A cysteine, the only one in the chain, sat in a helix at one side of the site, close to a strand rich in small side chains. The target was a peptidase A2 domain-containing protein from Pseudobacteroides cellulosolvens, and the binder was a nanobody. Structures and outcomes were computed rather than measured, with each edit judged by how a structure prediction model scored the interface.

Target sequence: MINISSKDGLIYVDATLMHGDRSITIKNALVDTGSSATVISRDIAHSLGMRPEPTDIINSVQGIGGSESVVEKKIDAISLDDVAATNFDIQVGAMNYGIDLDAIIGLDLLTACKVVMNLEAYTLTALKE

Starting nanobody: QVQLVESGGRLVQTGGSLRLSCAASGDTSSIDIMGWFRQAPGKEREFVAAISWSDGSTYYADSVAGRFTISRDNAKNTVALQMNSLKPEDTAIYYCAAGPIKDYVVRFDYWGQGTQVTVSS

Backbone model:
């Protein structure tokens, strides 16, 4: 079971990112069902050893506040407590949203992990098959 | 369907070492990964280490990297966690966890009851 929290009308979760031999836990990643993609900051990507490559794919991520240009990277794993997506296409962006934010958890990760969001209990639950 | 039993938790002094073990039994055909989580009083459960059953790849939380080593014995369906250079911050209940990998998603569906590790100053 994955605990989420509420702050100033927004919901957050802790996420652990793993790439190569590096690992970082992002406290209070924003859960945003209005985002088509999961996005991390450039600083977080750099900490994981992700570097710009000439073959990088540039995407546009749509949200309520408009679109953002992002660079696609394949991360070894991103986990939400008892569920993790591996070899996951994550987006790297500037994260200029007017709040301090290191990551957005988008619909791509939420649907890949088959989570149910319970806003009464403030939990995400990955469904067993 | 799957039972996980941890052993080896005890009181140790700062700087000491400890080896935890976890044995899996039952219908282990659904296990593709095994690992360890821990929970200190008043804190959220956190990932510690995991090992893939198929290729032996290992994964570590940053807080334990270089100090802890996860290993496996496929013939006995066991994993071990060698914990070196222990700190008071490592004090927690350590849970063995296991589950499938499907469509690049790892789910830790099976959990042990936990074993207490206490690191005294």
């Amino acid at each position: 079971m994955i605990n989420i929290s509420s702050k100033d009308g927004l919901i957050y979760v802790d996420a652990t990112l793993m790439h190569g031999d590096r690992s970082i836990t992002i406290k209070n990643a924003l859960v945003d069902t209005g985002s088509s993609a999961t996005v991390i900051s450039r600083d977080i990507a750099h900490s994981l050893g992700m570097r710009p490559e000439p073959t990088d794919i540039i995407n546009s991520v749509q949200g309520i506040g408009g679109s953002e240009s992002v660079v696609e990277k394949k991360i070894d794993a991103i986990s939400l407590d008892d569920v993790a997506a591996t070899n996951f296409d994550i987006q790297v962006g500037a994260m200029n949203y007017g709040i301090d934010l290191d990551a957005i958890i988008g619909l791509d990760l939420l649907t890949a992990c088959k989570v149910v969001m319970n806003l009464e209990a403030y939990t995400l639950t990955a469904l067993k098959e | 369907q799957v039972q996980l039993v941890e052993s080896g938790g005890r009181l140790v002094q700062t700087g000491g070492s400890l080896r935890l073990s976890c044995a899996a039994s039952g219908d282990t055909s659904s296990i593709d990964i095994m690992g360890w989580f821990r929970q200190a009083p008043g804190k959220e459960r956190e990932f510690v280490a995991a090992i893939s059953w198929s290729d032996g790849s290992t994964y570590y939380a940053d807080s334990v990297a270089g100090r802890f080593t996860i290993s496996r014995d496929n013939a006995k369906n066991t994993v071990a966690l060698q914990m070196n250079s222990l700190k008071p911050e490592d004090t927690a209940i350590y849970y063995c966890a296991a589950g499938p990998i499907k469509d690049y998603v790892v789910r830790f569906d099976y959990w042990g009851q936990g074993t207490q590790v206490t690191v005294s100053s």

Numbering ran sequentially along each chain, without an antibody scheme. In the starting model, the binder's CDR3 lay along the target like an added β-strand, with Y104, V106 and F108 making backbone hydrogen bonds to target T86, A84 and D82. Binder K102 and framework R45 formed salt bridges with target E129 and D81. Framework F47 and CDR2 Y59 rested on target M18. This was the first working design, and each step was made from and compared with the working design of the time.

Step 1, Y104F and R107E in CDR3, gave a far poorer predicted binder. The model could no longer place the nanobody with confidence. Position 104 lost only a hydroxyl, whereas 107 reversed its charge near the target's acidic D82 and E129. Repulsion was plausible, but neither edit was tested alone.

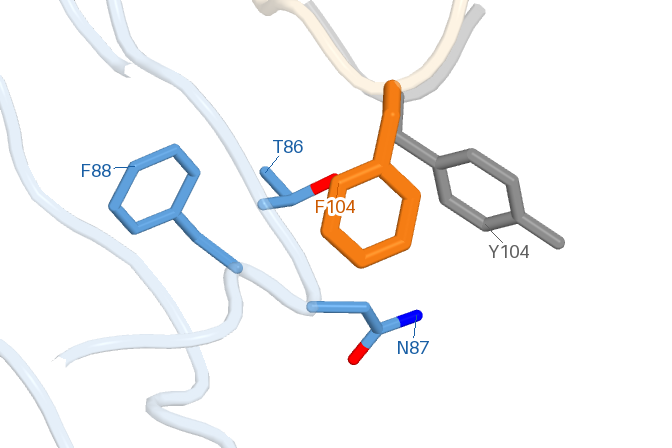
Y104F laid onto the earlier pose near target T86, N87 and F88, with the old side chain gray, the new one orange and target residues blue. In every panel, a dashed line is a polar contact in that particular model; some don't hold up in repeat predictions, and the text doesn't count them.

Step 2 paired R107N with D109E and was far inferior by the score, with no reliable pose. Binder R107 had only grazed target D82, V83 and L127 to E129, while D109 had leaned on K128. Since glutamate preserved the charge at 109, suspicion fell on the loss of arginine, though its light contacts hardly explained so large a drop.

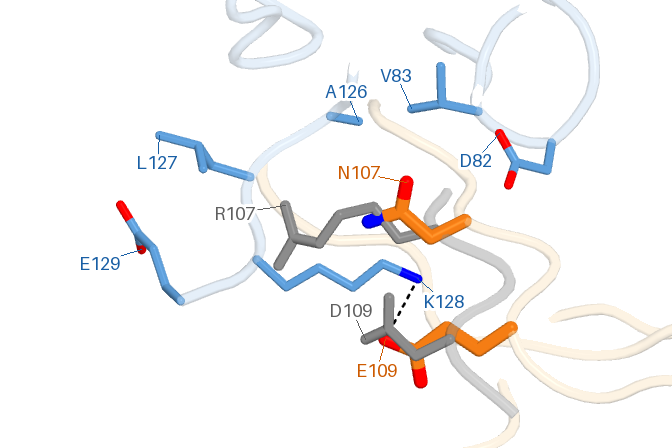
R107N and D109E with target D82, V83 and A126 to E129.

Step 3 combined Y59T in CDR2 with Y104F, V105F and R107F, and the result was inferior by the score. The nanobody moved to a different pose. Binder F104 lay among target R42, H46, M50 and their neighbors, F105 met I58, S69 and V71, and F107 found no steady partner. T59 hydrogen-bonded to target E53, away from M18. The added aromatic rings may have favored another patch, at the cost of the original strand pairing.

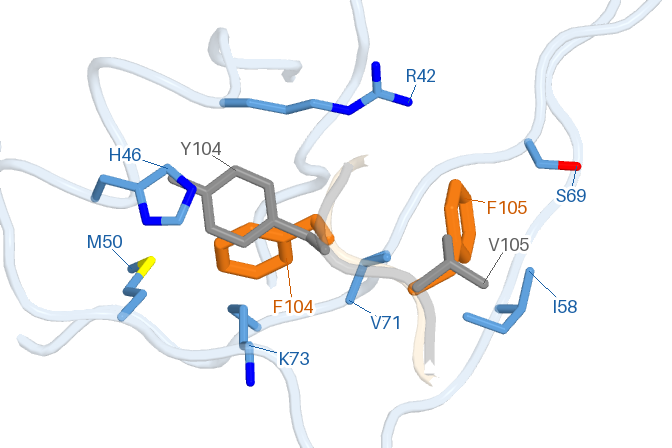
Y104F and V105F, with the old binder laid onto the new pose, near target R42, H46, M50, I58 and V71.

With K102Y and Y104L, step 4 produced a much poorer predicted binder. Tyrosine could not replace the lysine's salt bridge to target E129, and leucine removed the ring that had rested against N87. Either loss might have mattered, and the pose was too uncertain to tell.

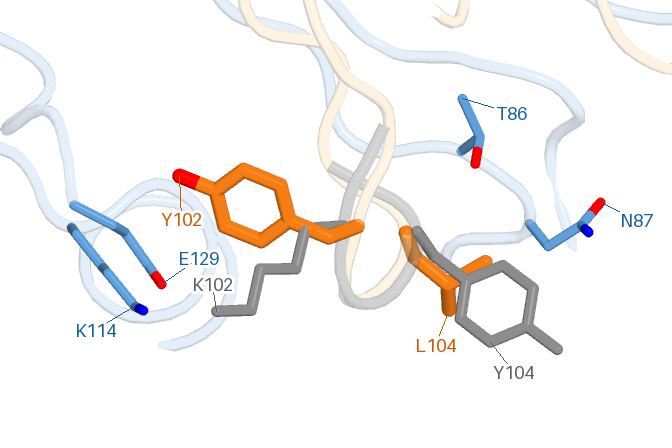
Y104L and K102Y laid onto the earlier pose, with target T86, N87, K114 and E129.

Step 5 introduced Y104G, V105E, R107H and D109F, which together were far inferior by the score. No dependable placement emerged. Binder V105 had lightly touched a largely nonpolar patch of target V83, A84, A85, A112 and C113. A glutamate there would probably have shed water without finding a countercharge, although the other edits shared the suspicion.

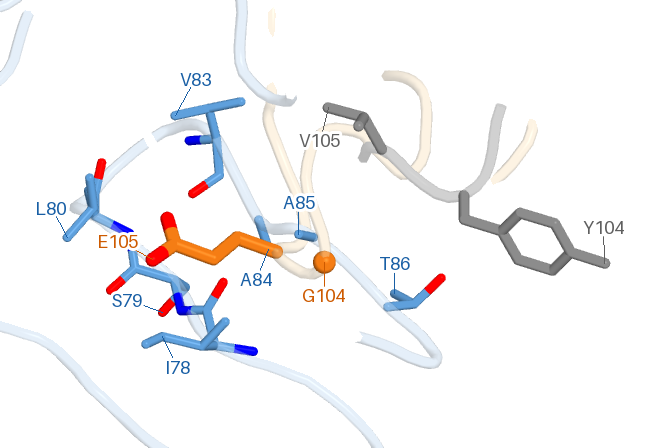
Y104G and V105E laid onto the earlier pose, beside target I78 to L80 and V83 to T86.

Y104L, V105Y, R107K and F108H made step 6 a far poorer predicted binder, without a settled pose. Lysine kept the charge at 107, so a positive charge there was not enough to sustain this combination. Tyrosine added bulk beside the target's A112 and C113, and histidine put a smaller, more polar ring where F108 had covered D82.

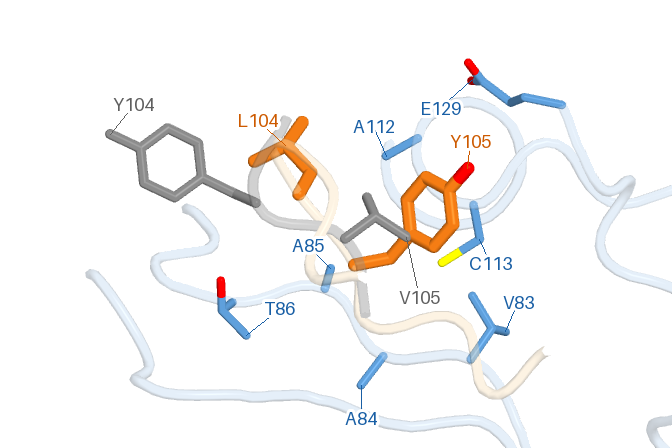
Y104L and V105Y laid onto the earlier pose, near target V83 to T86, A112 and C113.

In step 7, K102V, Y104Q, R107K and F108W proved greatly inferior by the score. The model was unsure where the binder belonged. Valine removed the charge that had paired with target E129, while the side chains changed at both ends of the paired strand, opposite T86 and D82. No single cause could be picked out.

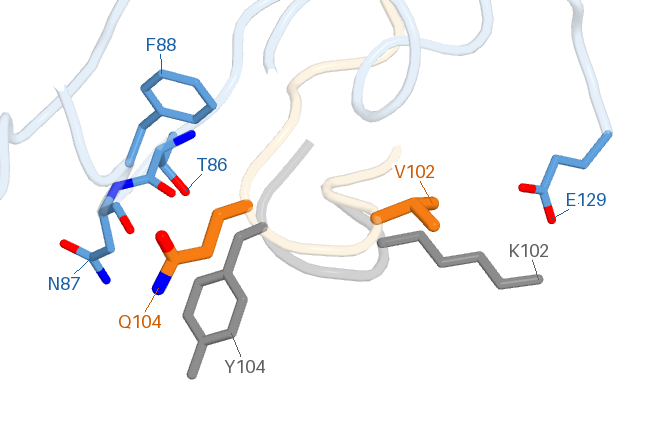
Y104Q and K102V laid onto the earlier pose, with target T86, N87, F88 and E129.

Step 8 brought Y104N, V105Y, V106F and D109Q and yielded a much poorer predicted binder. Here the pairing survived, with binder N104 and F106 still bonded to the backbone of target T86 and A84. Y105 pressed on target V83 and C113, and F106 on A84 and T86, but Q109 lost the contact with K128. That loss, or an awkward fit of the two rings, may have outweighed the added packing.

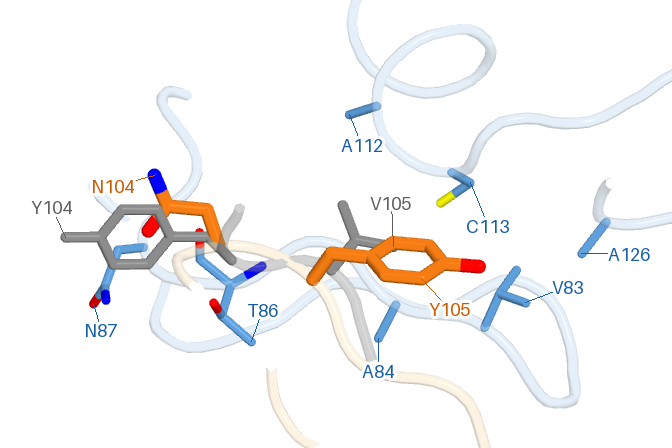
V105Y and Y104N with target V83, A84, T86, N87, A112 and C113.

Step 9, Y59M with D109L, was far inferior by the score. The pose became unreliable even though binder residues 104 to 108 were untouched. A flexible methionine may have been a poor substitute for the flat ring against target M18, but the change from aspartate to leucine beside K128 could also have contributed.

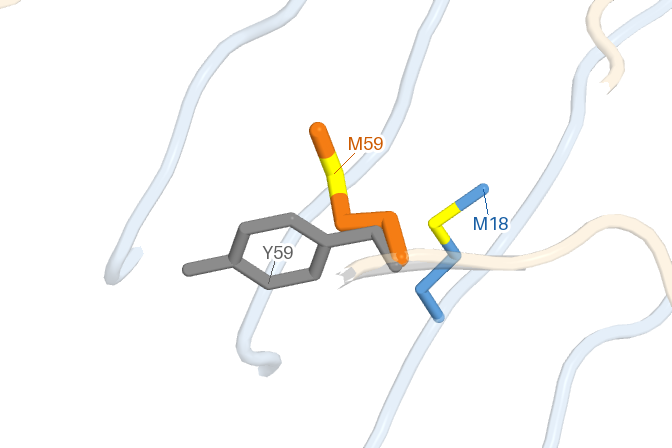
Y59M laid onto the earlier pose, next to target M18.

K102E, Y104G, V105Q and R107G followed in step 10 and gave a far poorer predicted binder, which the model could not position convincingly. Binder E102 set like charge against target E129, and Q105 offered an amide to the nonpolar patch. Two glycines may also have loosened the loop. The starting sequence remained the working design.

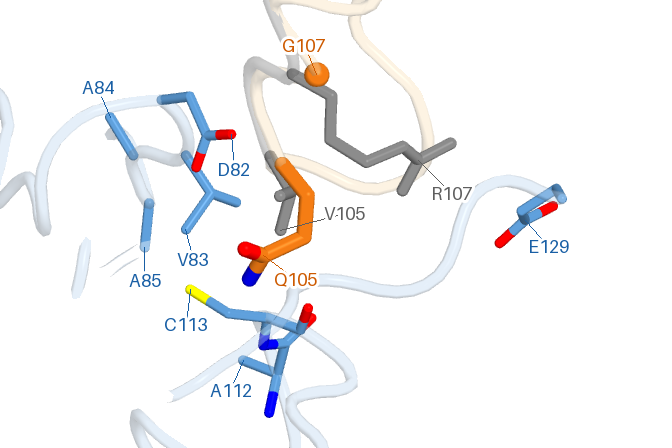
R107G and V105Q laid onto the earlier pose, with target D82 to A85, A112, C113 and E129.

Step 11 made I101Y, V105I, V106I and D109V, all in CDR3, and was superior by the score. Binder Y101 hydrogen-bonded to and rested on target T86, where isoleucine had made no steady contact. I105 settled against A85 and A112, which valine had only brushed. I106 kept the backbone bond to A84 and reached T86. V109 still touched K128, so that contact needed no acid, and the unedited R107 now lay against target K114.

Isoleucine retains valine's strand-favoring β-branch and adds one carbon, which plausibly filled space without disturbing the pairing. Credit could not be divided among the four edits, and all entered the working design.

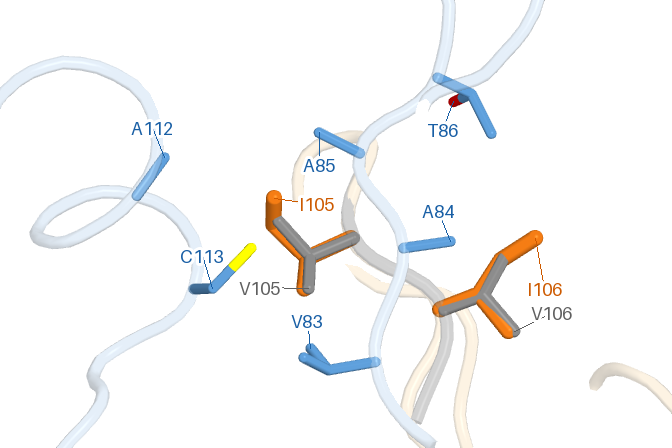
V105I and V106I with target V83 to T86, A112 and C113.

Step 12 tried Y59W, Y104W, I106L and F108L, a set far inferior by the score. No trustworthy pose remained. Larger rings replaced the binder tyrosines that had met target M18 and N87, while leucine removed the β-branch opposite A84 and the ring over D82. The backbone pairing may have depended on these side-chain shapes.

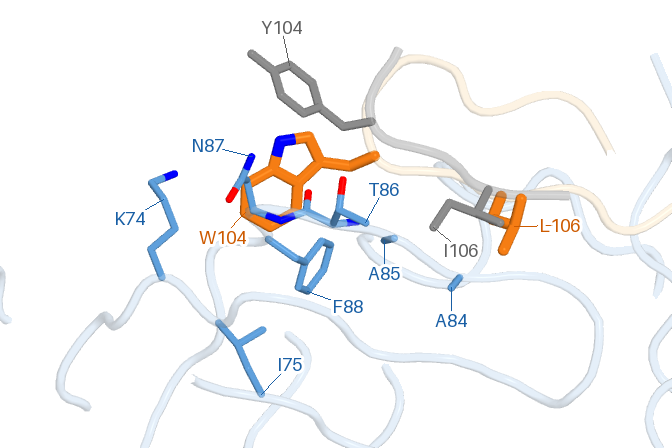
Y104W and I106L laid onto the earlier pose, near target K74, I75 and A84 to F88.

I106H and F108L, in step 13, made a much poorer predicted binder, again with no clear placement. Both positions had bonded to the target's backbone. Histidine was probably less suited than isoleucine to lying over target T86. F108L had now appeared in two large declines, which suggested, without proving, a preference for a ring against D82.

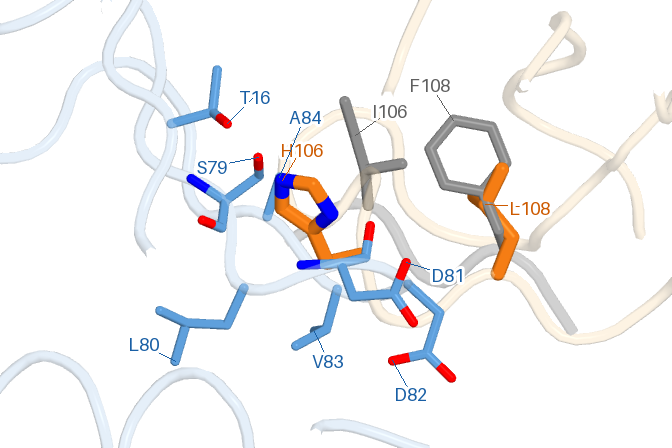
I106H and F108L laid onto the earlier pose, with target T16 and S79 to A84.

Step 14 joined I33V in CDR1, W53M and S57I in CDR2, and Y104N in CDR3, giving a better predicted binder. Positions 33, 53 and 57 had no steady target contact before or after. Binder N104 kept both hydrogen bonds to target T86 but gave up the packing on N87, so the tyrosine ring was dispensable here. The contacts did not explain the gain, and Y104N had also been part of the decline in step 8. All four edits were carried forward.

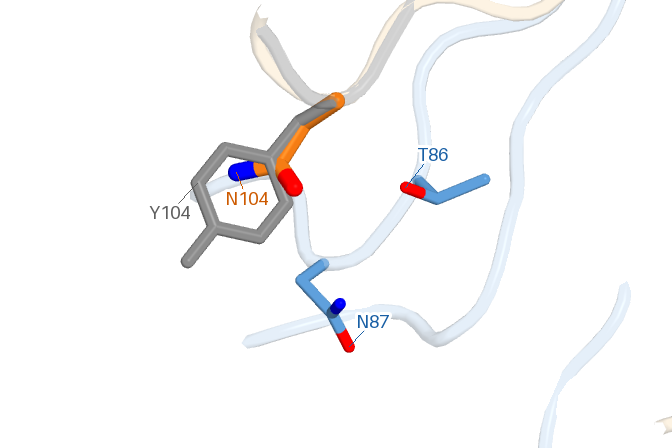
Y104N beside target T86 and N87.

Step 15, comprising Y101D, N104G, F108Y and V109N, was about level by the score. Binder D101 lost the contact with target T86, yet G104 kept both bonds to that residue, showing that they needed no side chain at 104. Y108 held the contacts with D82, N109 stayed against K128, and binder W111 newly touched D82. Gains and losses may have canceled, and the working design was left unchanged.

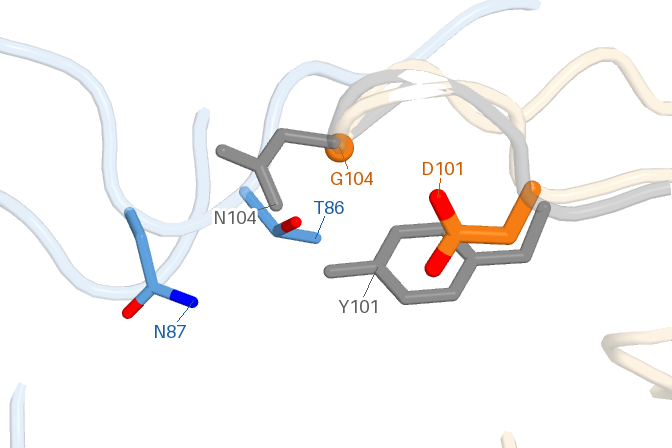
N104G and Y101D near target T86 and N87.

Step 16 paired Y101V with F108Y and was superior by the score. Binder V101 gave up the contacts with target T86, while Y108 kept the backbone bond and packing at D82. The new contacts appeared in the framework, where Y60 formed a backbone hydrogen bond to target S23, and D62 touched I24 and hydrogen-bonded to T25. The nanobody may have seated a little differently, though neither edit could be credited alone. Both were kept.

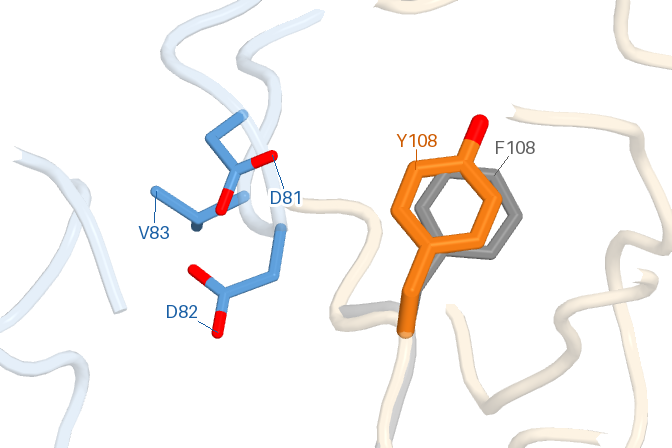
F108Y with target D81, D82 and V83.

The design from step 16 was the best overall, a far better predicted binder than the start, with a confidently modelled interface. It differed from the start by I33V, W53M, S57I, I101V, Y104N, V105I, V106I, F108Y and D109V.

Final nanobody: QVQLVESGGRLVQTGGSLRLSCAASGDTSSIDVMGWFRQAPGKEREFVAAISMSDGITYYADSVAGRFTISRDNAKNTVALQMNSLKPEDTAIYYCAAGPVKDNIIRYVYWGQGTQVTVSS

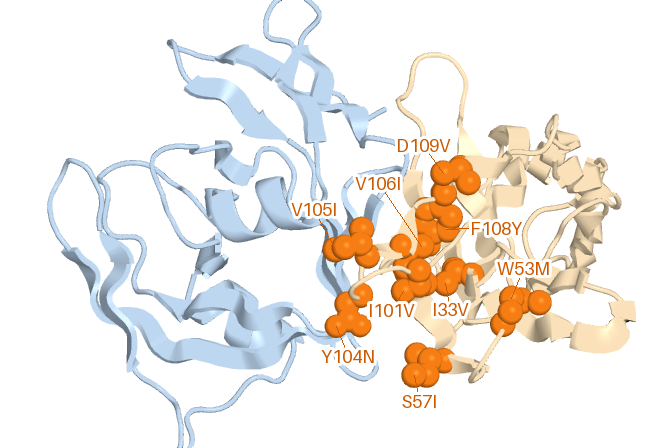
The whole final complex, with the target pale blue, the binder pale orange and side chains that differ from the start as orange spheres.

For this target, the predictions favored a CDR3 strand paired through binder positions 104, 106 and 108 with target T86, A84 and D82. Position 104 served through its backbone and could be small. Isoleucine suited 105, against target A85, A112 and C113, and 106, over A84 and T86. Phenylalanine or tyrosine suited 108. Binder R107 ended up hydrogen-bonded to the backbone of target C113 and L127, despite the like charge of K114 nearby, and every variant that replaced it scored lower.

The models also favored a second contact surface, with binder F47 and Y59 on target M18, F37 and R45 at D81, and Y60 and D62 along S23 to T25. The combinations to avoid were those putting aromatic or polar side chains at 105 or 106, leucine, histidine or tryptophan at 108, or replacements at 59, 102 or 107. Every edit had been tested in company, so these remained inferred preferences.